# A minibinder against a MerR-type helix-turn-helix protein

An arginine projects from a helix of the target, a bacterial HTH merR-type domain-containing protein, and meets both the backbone and an acidic side chain of a 66-residue minibinder.

Target sequence: MLDIMTVECYYKAMEIKKYTIEELGELTGYTRRTIRYYVQEGLIDPPAGRGRGGFYYDSHVQQLLRIKSFQEKGIGITAMVSLMKKEVPEAVLPSREVMIRYEIVPGIEVNISREIEIKEPKKVLEIIRLAKSIAKGEMDNE

Starting binder: MSAAEFRMYEREFMRLLNENPDEDHSFIDGFHALRKGTAAGLRRFKRELRIERRKVAALRRARAAQ

Predicted complex (target, then binder):
């Protein structure tokens, strides 16, 4: 019962969040004029909806954070536009993400990005230990 | 203007664009004129840059006074 309700809570927490341009600006530290300029230049995707009442998503937050990273490296707008135009749709090029696969039990695995495993190894180990404890507890109680 | 000068203006444009919450598009239009590479475009952008720097300086003074 608790495990089933926990999964439903995770699914609800994964529902698509919508942001106004004001909320997006508060989350990212960009002014509305900057955000709209970046949409105009094609650096971020346009919002959903019409007019000033458009909605933004977590994908827009990630795009803006990527731009912030480029700015911190001294990359200018022209270079950013060129870099974004040279990106190939995922269907054309294979994904380049290193994932570490942890088999919990036969039929259940957890995939952790190499980046997170290196950055937060204690959290990763704790997640794996909890997953094994849950899976073994269920098997032991059969 | 040299490539180095353009990159300097581009970085300044990005920095100031985000420091002023004003919805005025004149600064953006000035940068687009700069990108055309004409002498008139450069003069226009320099004017807009001066105006924008003054706006940002005024905003910084107002925040420091609070």
């Amino acid at each position: 019962m608790l495990d089933i309700m926990t999964v439903e809570c995770y699914y609800k927490a994964m529902e698509i969040k919508k942001y106004t341009i004001e909320e997006l600006g508060e989350l990212t530290g960009y002014t509305r004029r900057t955000i709209r300029y970046y949409v105009q230049e094609g650096l971020i995707d346009p919002p959903a909806g019409r007019g000033r009442g458009g909605f933004y998503y977590d994908s827009h937050v990630q795009q803006l954070l990527r731009i912030k990273s480029f700015q911190e490296k001294g990359i200018g707008i022209t270079a950013m536009v060129s870099l974004m135009k040279k990106e190939v749709p995922e269907a054309v090029l294979p994904s380049r993400e290193v994932m570490i696969r942890y088999e919990i039990v036969p039929g259940i695995e957890v995939n952790i990005s190499r980046e997170i495993e290196i950055k937060e190894p204690k959290k990763v180990l704790e997640i794996i230990r909890l997953a094994k404890s849950i899976a073994k507890g269920e098997m032991d109680n059969e | 203007m040299s490539a180095a000068e353009f990159r300097m203006y581009e970085r300044e444009f990005m920095r100031l664009l985000n420091e002023n919450p004003d919805e005025d598009h004149s600064f953006i239009d000035g940068f687009h004129a700069l990108r055309k590479g004409t002498a008139a475009g450069l003069r226009r952008f320099k004017r807009e840059l001066r105006i924008e720097r003054r706006k940002v300086a005024a905003l910084r003074r107002a925040r420091a006074a609070q």

That arginine is the target's Arg33. Nearby, target Tyr37 and Ile77 offer nonpolar surface, and target Glu41 a negative charge. All structures and outcomes here are computed predictions, with nothing measured in the laboratory. Each variant is made from the running best and compared with it.

## The nonpolar patch and its charged edges

Problem: What does the swap M14F do in binder helix 1?

Solution: It is predicted to destabilize the complex. Methionine lies against target Gln71, Ile77 and Met80. Phenylalanine keeps Ile77 but trades the others for Tyr37 and Tyr38, suggesting that a rigid ring cannot follow the same path.

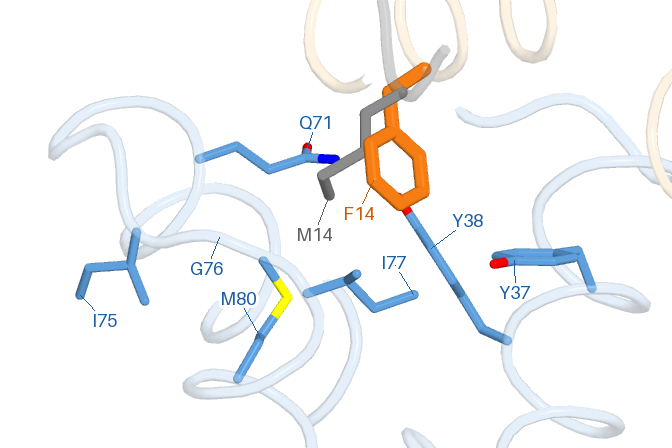
M14F, with the old side chain gray, the new one orange, and target residues including Gln71, Ile77 and Met80 blue. Only one of the repeated predictions is pictured each time, with dashes for its possible hydrogen bonds; a bond that most other predictions lack is treated as absent in the text.

Problem: How does E23N, in the loop after binder helix 1, fare?

Solution: The complex is predicted to be less stable. Glutamate forms salt bridges with target Arg32 and Arg36, whereas neutral asparagine only grazes Arg36. The lost charge pairing is the likely cost.

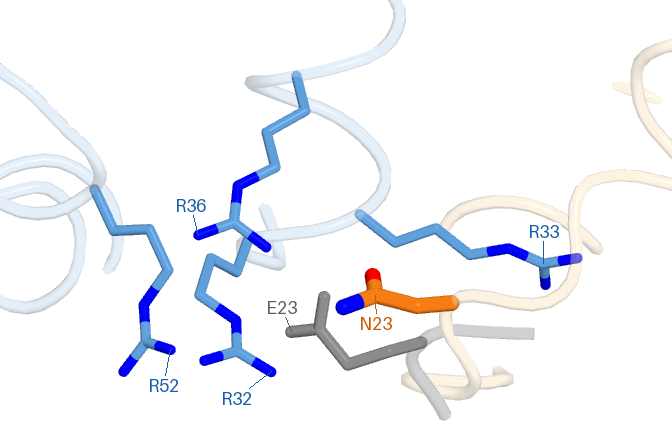
E23N beside target Arg32, Arg33 and Arg36.

Problem: What follows from I28V in binder helix 2?

Solution: Destabilization is predicted. Both side chains rest on target Tyr37, so the contacts offer no clear explanation, though smaller valine may cover the ring less fully.

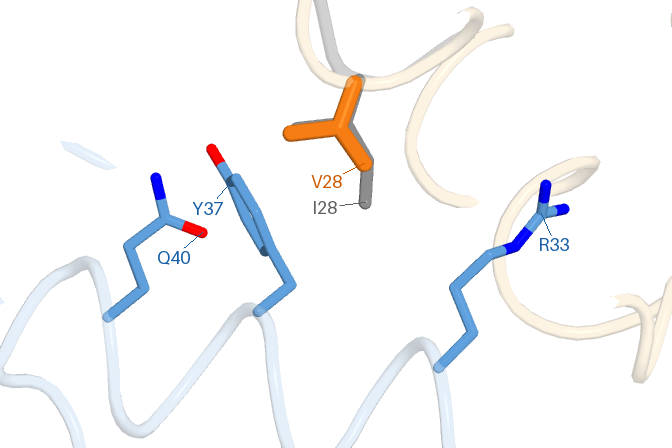
I28V with target Arg33, Tyr37 and Gln40.

Problem: What about H32R, a turn further along that helix?

Solution: This swap is predicted to stabilize the complex and joins the running best. Histidine hydrogen-bonds to target Glu41. Arginine makes that a salt bridge, hydrogen-bonds to target Gln40 and leans on Tyr37, probably thanks to its charge and reach.

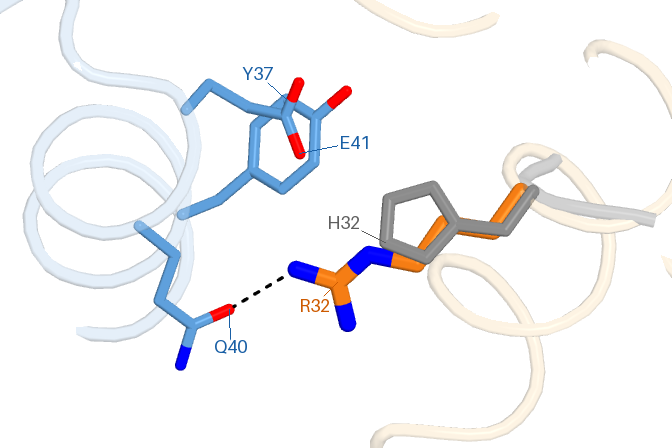
H32R with target Tyr37, Gln40 and Glu41.

## The middle of the interface

Problem: How does M14I affect the complex?

Solution: It is predicted to destabilize it greatly. Isoleucine touches target Tyr37 and Ile77 but, like phenylalanine, loses Gln71 and Met80, and binder Phe13 parts from target Ile77. A short, branched chain seems unable to replace methionine's reach.

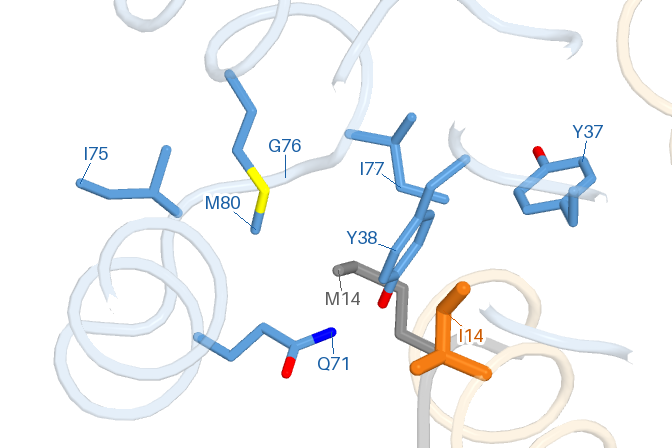
M14I among target Tyr37, Gln71, Ile77 and Met80.

Problem: What happens with L17Y in binder helix 1?

Solution: A large destabilization is predicted. Leucine nestles against target Arg33, Thr34 and Tyr37, while its backbone hydrogen-bonds to Arg33 and Thr34. The variant cannot be placed reliably, so crowding by tyrosine is only a guess.

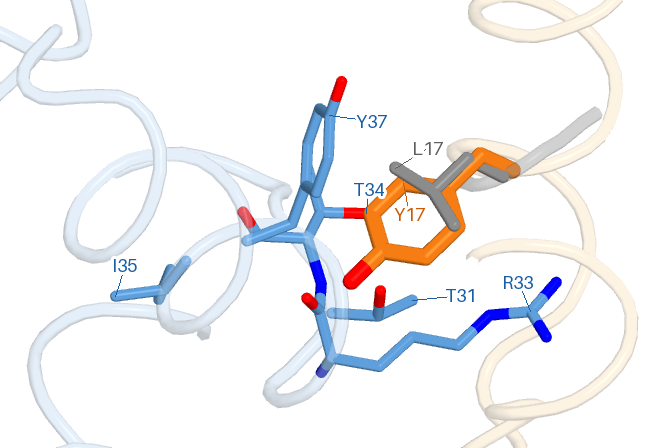
L17Y laid onto the earlier design's pose, near target Arg33, Thr34 and Tyr37.

Problem: What does F31R do in binder helix 2?

Solution: It is predicted to destabilize the complex severely. Phenylalanine sits against target Ile77, a nonpolar partner that presumably suits a charged group poorly. No dependable arrangement emerges for the variant.

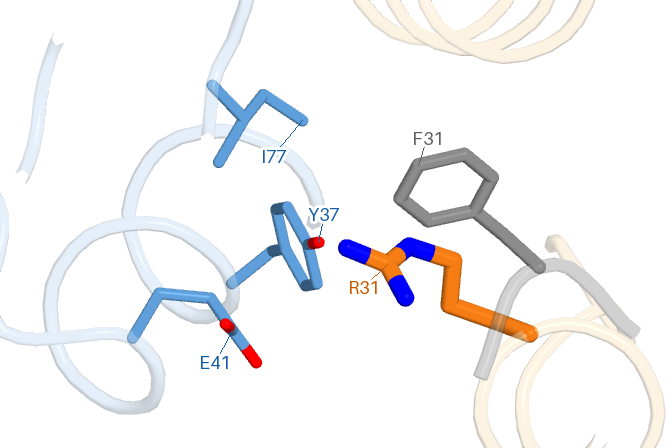
F31R laid onto the earlier design's pose, near target Tyr37, Glu41 and Ile77.

Problem: How does L17F compare with the running best?

Solution: The predicted complex is much less stable. Phenylalanine keeps leucine's packing partners but loses the backbone hydrogen bond to target Thr34. Taken with the tyrosine variant, this suggests that a ring is too bulky here.

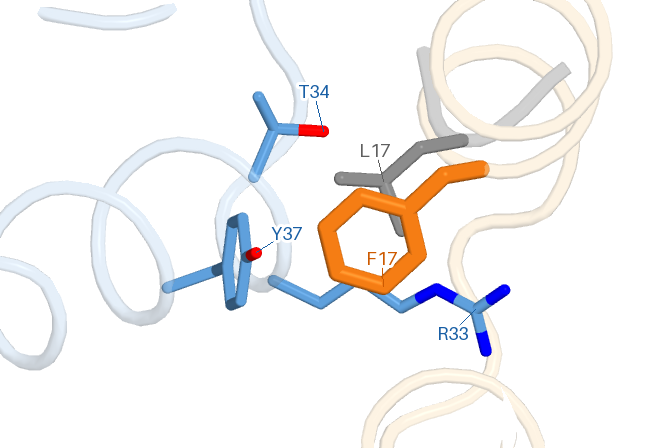
L17F against target Arg33, Thr34 and Tyr37.

Problem: What comes of F13M in binder helix 1?

Solution: Strong destabilization is predicted. Phenylalanine spans target Tyr37 and Ile77, perhaps supplying a broad face that flexible methionine lacks. The variant's placement is too uncertain to assign contacts.

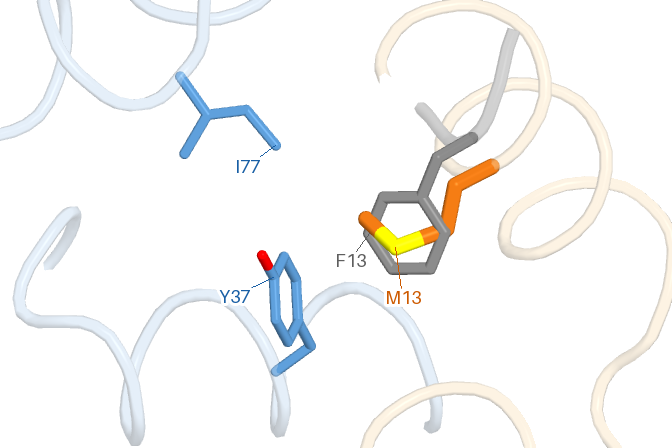
F13M with target Tyr37 and Ile77.

## The end of helix 1 and the target's arginines

Problem: What is the effect of lengthening a binder amide with N18Q?

Solution: The swap is predicted to destabilize the complex sharply. Asparagine touches target Tyr30 and hydrogen-bonds to Thr34 and the backbone of Gly29 and Thr31. Glutamine retains these contacts and adds others, but binder Met14 loses target Gln71 and Met80, and binder Leu17 its backbone bond to target Arg33. The extra length may displace the helix.

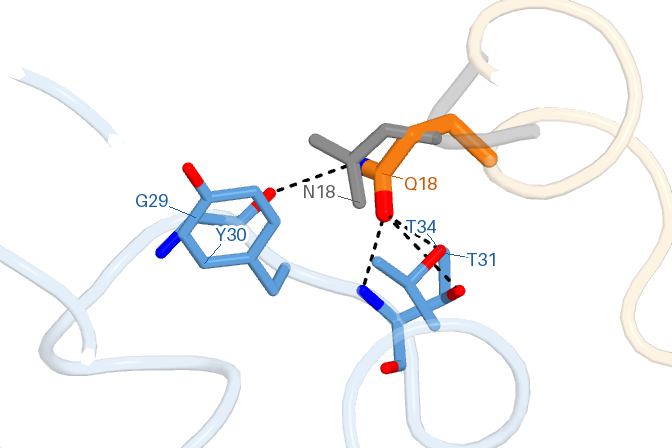
N18Q with target Gly29, Tyr30, Thr31 and Thr34.

Problem: What about shortening it with N18A?

Solution: Here too, a large loss of stability is predicted. Alanine cannot make asparagine's side-chain hydrogen bonds, which may be why the variant finds no trustworthy placement.

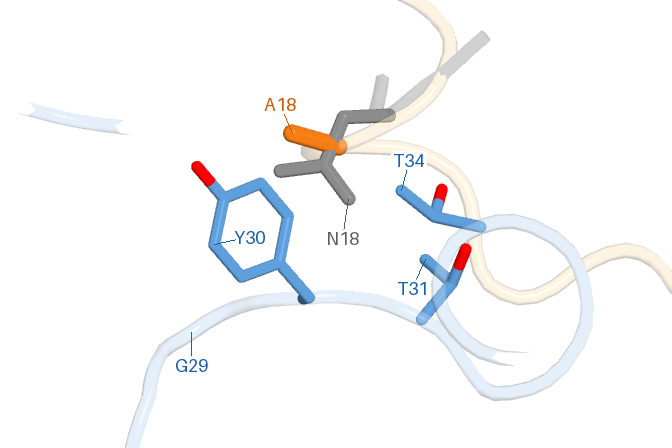
N18A near target Gly29, Tyr30, Thr31 and Thr34.

Problem: How does the polar swap L17Q fare?

Solution: It is predicted to destabilize the complex. Glutamine keeps the backbone bonds and adds a hydrogen bond to target Arg33, but leaves target Tyr37. The new bond apparently does not repay the lost nonpolar contact.

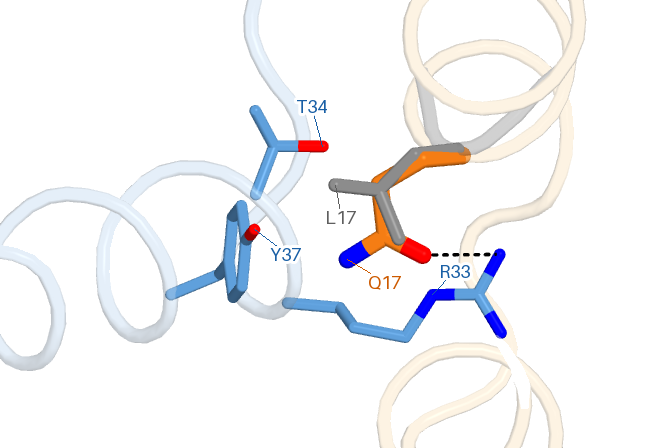
L17Q beside target Arg33, Thr34 and Tyr37.

Problem: What does E52D do in binder helix 3?

Solution: Predicted stability falls. Either acid forms a salt bridge with target Arg33, which now loses the backbone of binder Asp24 and gains contacts with binder Leu16 and Asn20. The shorter acid may reposition the arginine, but these mixed changes do not settle the cause.

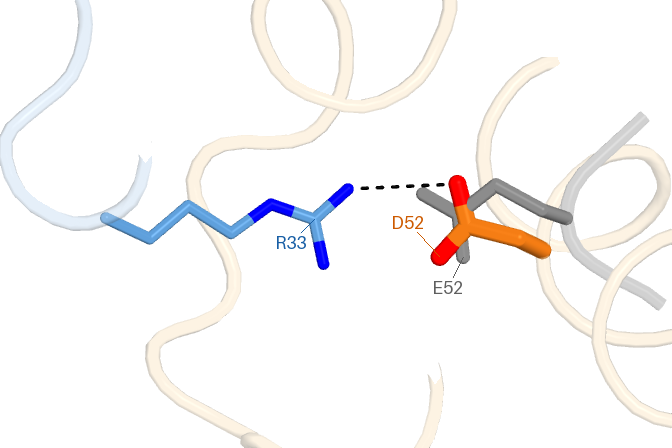
E52D with target Arg33.

Problem: What follows from P21D in the binder loop?

Solution: Stabilization is predicted, and this variant becomes the running best. Proline only brushes target Thr31. Aspartate fits against target Thr31 and Arg32, forms a salt bridge with Arg32, and hydrogen-bonds to the backbone of Arg32 and Arg33. It probably caps the start of that helix, where exposed backbone amides welcome an acid. This seems to outweigh binder Glu23 losing its bridge to target Arg32 and binder Asp24 its backbone bond to target Arg33.

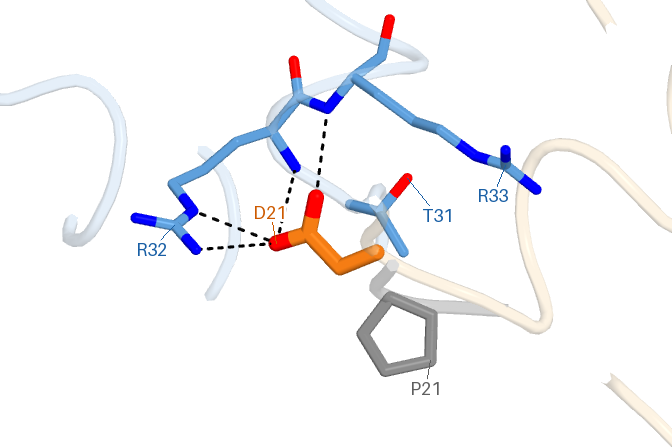
P21D with target Thr31, Arg32 and Arg33.

## Across the site, from target Arg32 to Ile77

Problem: What happens with E10Y in binder helix 1?

Solution: The complex is predicted to be greatly destabilized. Glutamate touches target Gly76 and Ile77 and accepts hydrogen bonds from the backbone of Ile77 and Thr78, probably another helix cap. Tyrosine merely touches target Ile77, which binder Phe13 and Met14 no longer reach.

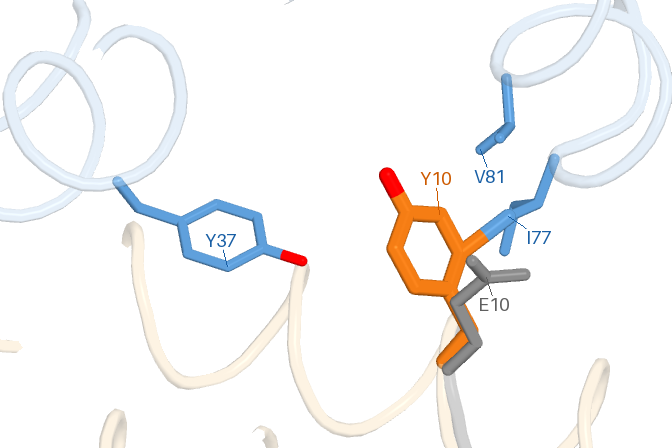
E10Y, with the old binder laid onto the new pose, near target Tyr37, Ile77 and Val81.

Problem: How does D21Y fare in the binder loop?

Solution: It is predicted to destabilize the complex heavily. Tyrosine stays against target Thr31 but gives up the salt bridge and backbone hydrogen bonds, consistent with a preference for a small acid.

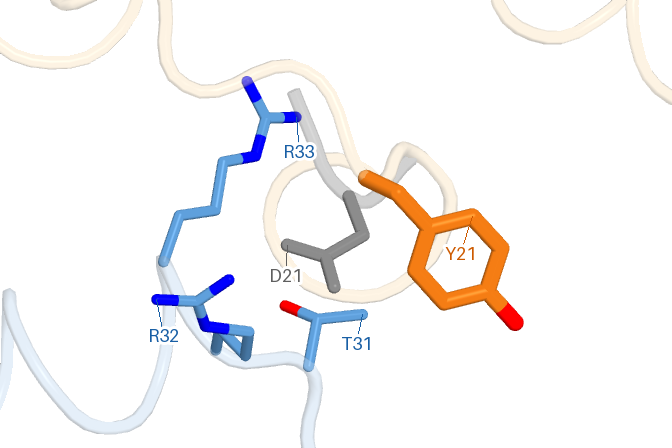
D21Y beside target Thr31, Arg32 and Arg33.

Problem: What comes of I28Y in binder helix 2?

Solution: A less stable complex is predicted. Tyrosine still meets target Tyr37, and binder Asp22 and Glu23 gain salt bridges, but binder Arg32 loses its hydrogen bond to target Gln40. The ring may disturb that neighbor.

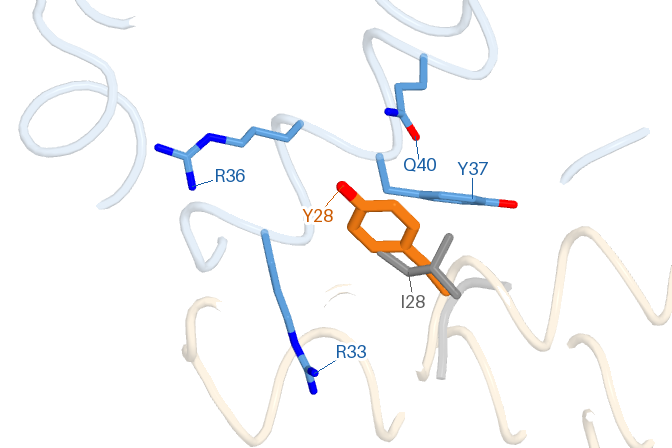
I28Y among target Arg33, Arg36, Tyr37 and Gln40.

Problem: What does M14K do in binder helix 1?

Solution: Major destabilization is predicted. Lysine keeps target Ile77 and hydrogen-bonds to the backbone of Ile75, but loses Gln71 and Met80, while binder Glu10 loses its bond to target Thr78. Length alone seems insufficient when the tip is charged.

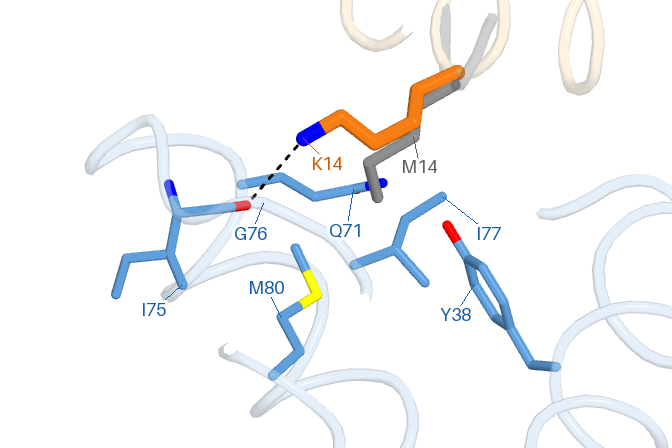
M14K with target Gln71, Ile75, Ile77 and Met80.

## The whole interface

The best design carries P21D/H32R. Together these swaps are predicted to stabilize the complex greatly relative to the start, and the interface is modelled with confidence.

Final binder: MSAAEFRMYEREFMRLLNENDDEDHSFIDGFRALRKGTAAGLRRFKRELRIERRKVAALRRARAAQ

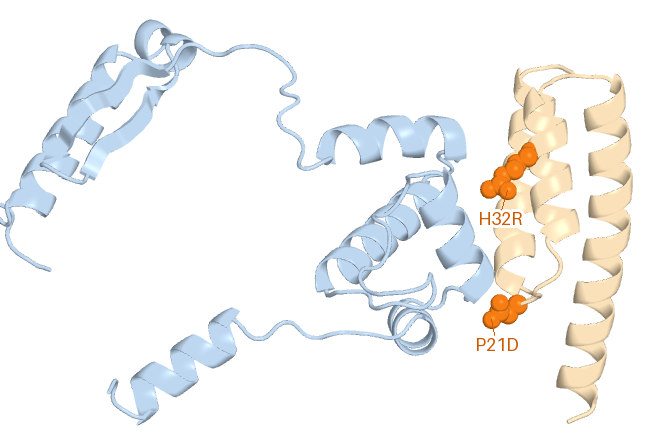
The final complex, with the target pale blue, the binder pale orange and the P21D/H32R side chains as orange spheres.

The predictions favor a closely fitted nonpolar center over target Tyr37 and Ile77. In the binder, that means aromatic Phe13 and Phe31, flexible Met14, and aliphatic Leu17 and Ile28. Around it, they favor side chains that hydrogen-bond to the target's backbone: binder Glu10, Asn18 and Asp21. Complementary charges complete the rim, with binder Asp21 and Glu52 facing target Arg32 and Arg33, and binder Arg32 and Arg35 facing target Glu41.

In the binder, the predictions disfavor rings at positions 10, 14, 17, 21 and 28, positive charge at 14 or 31, and removal of the acid at 23. Even small changes of length at 18, 28 and 52 lower predicted stability, although the local contacts survive.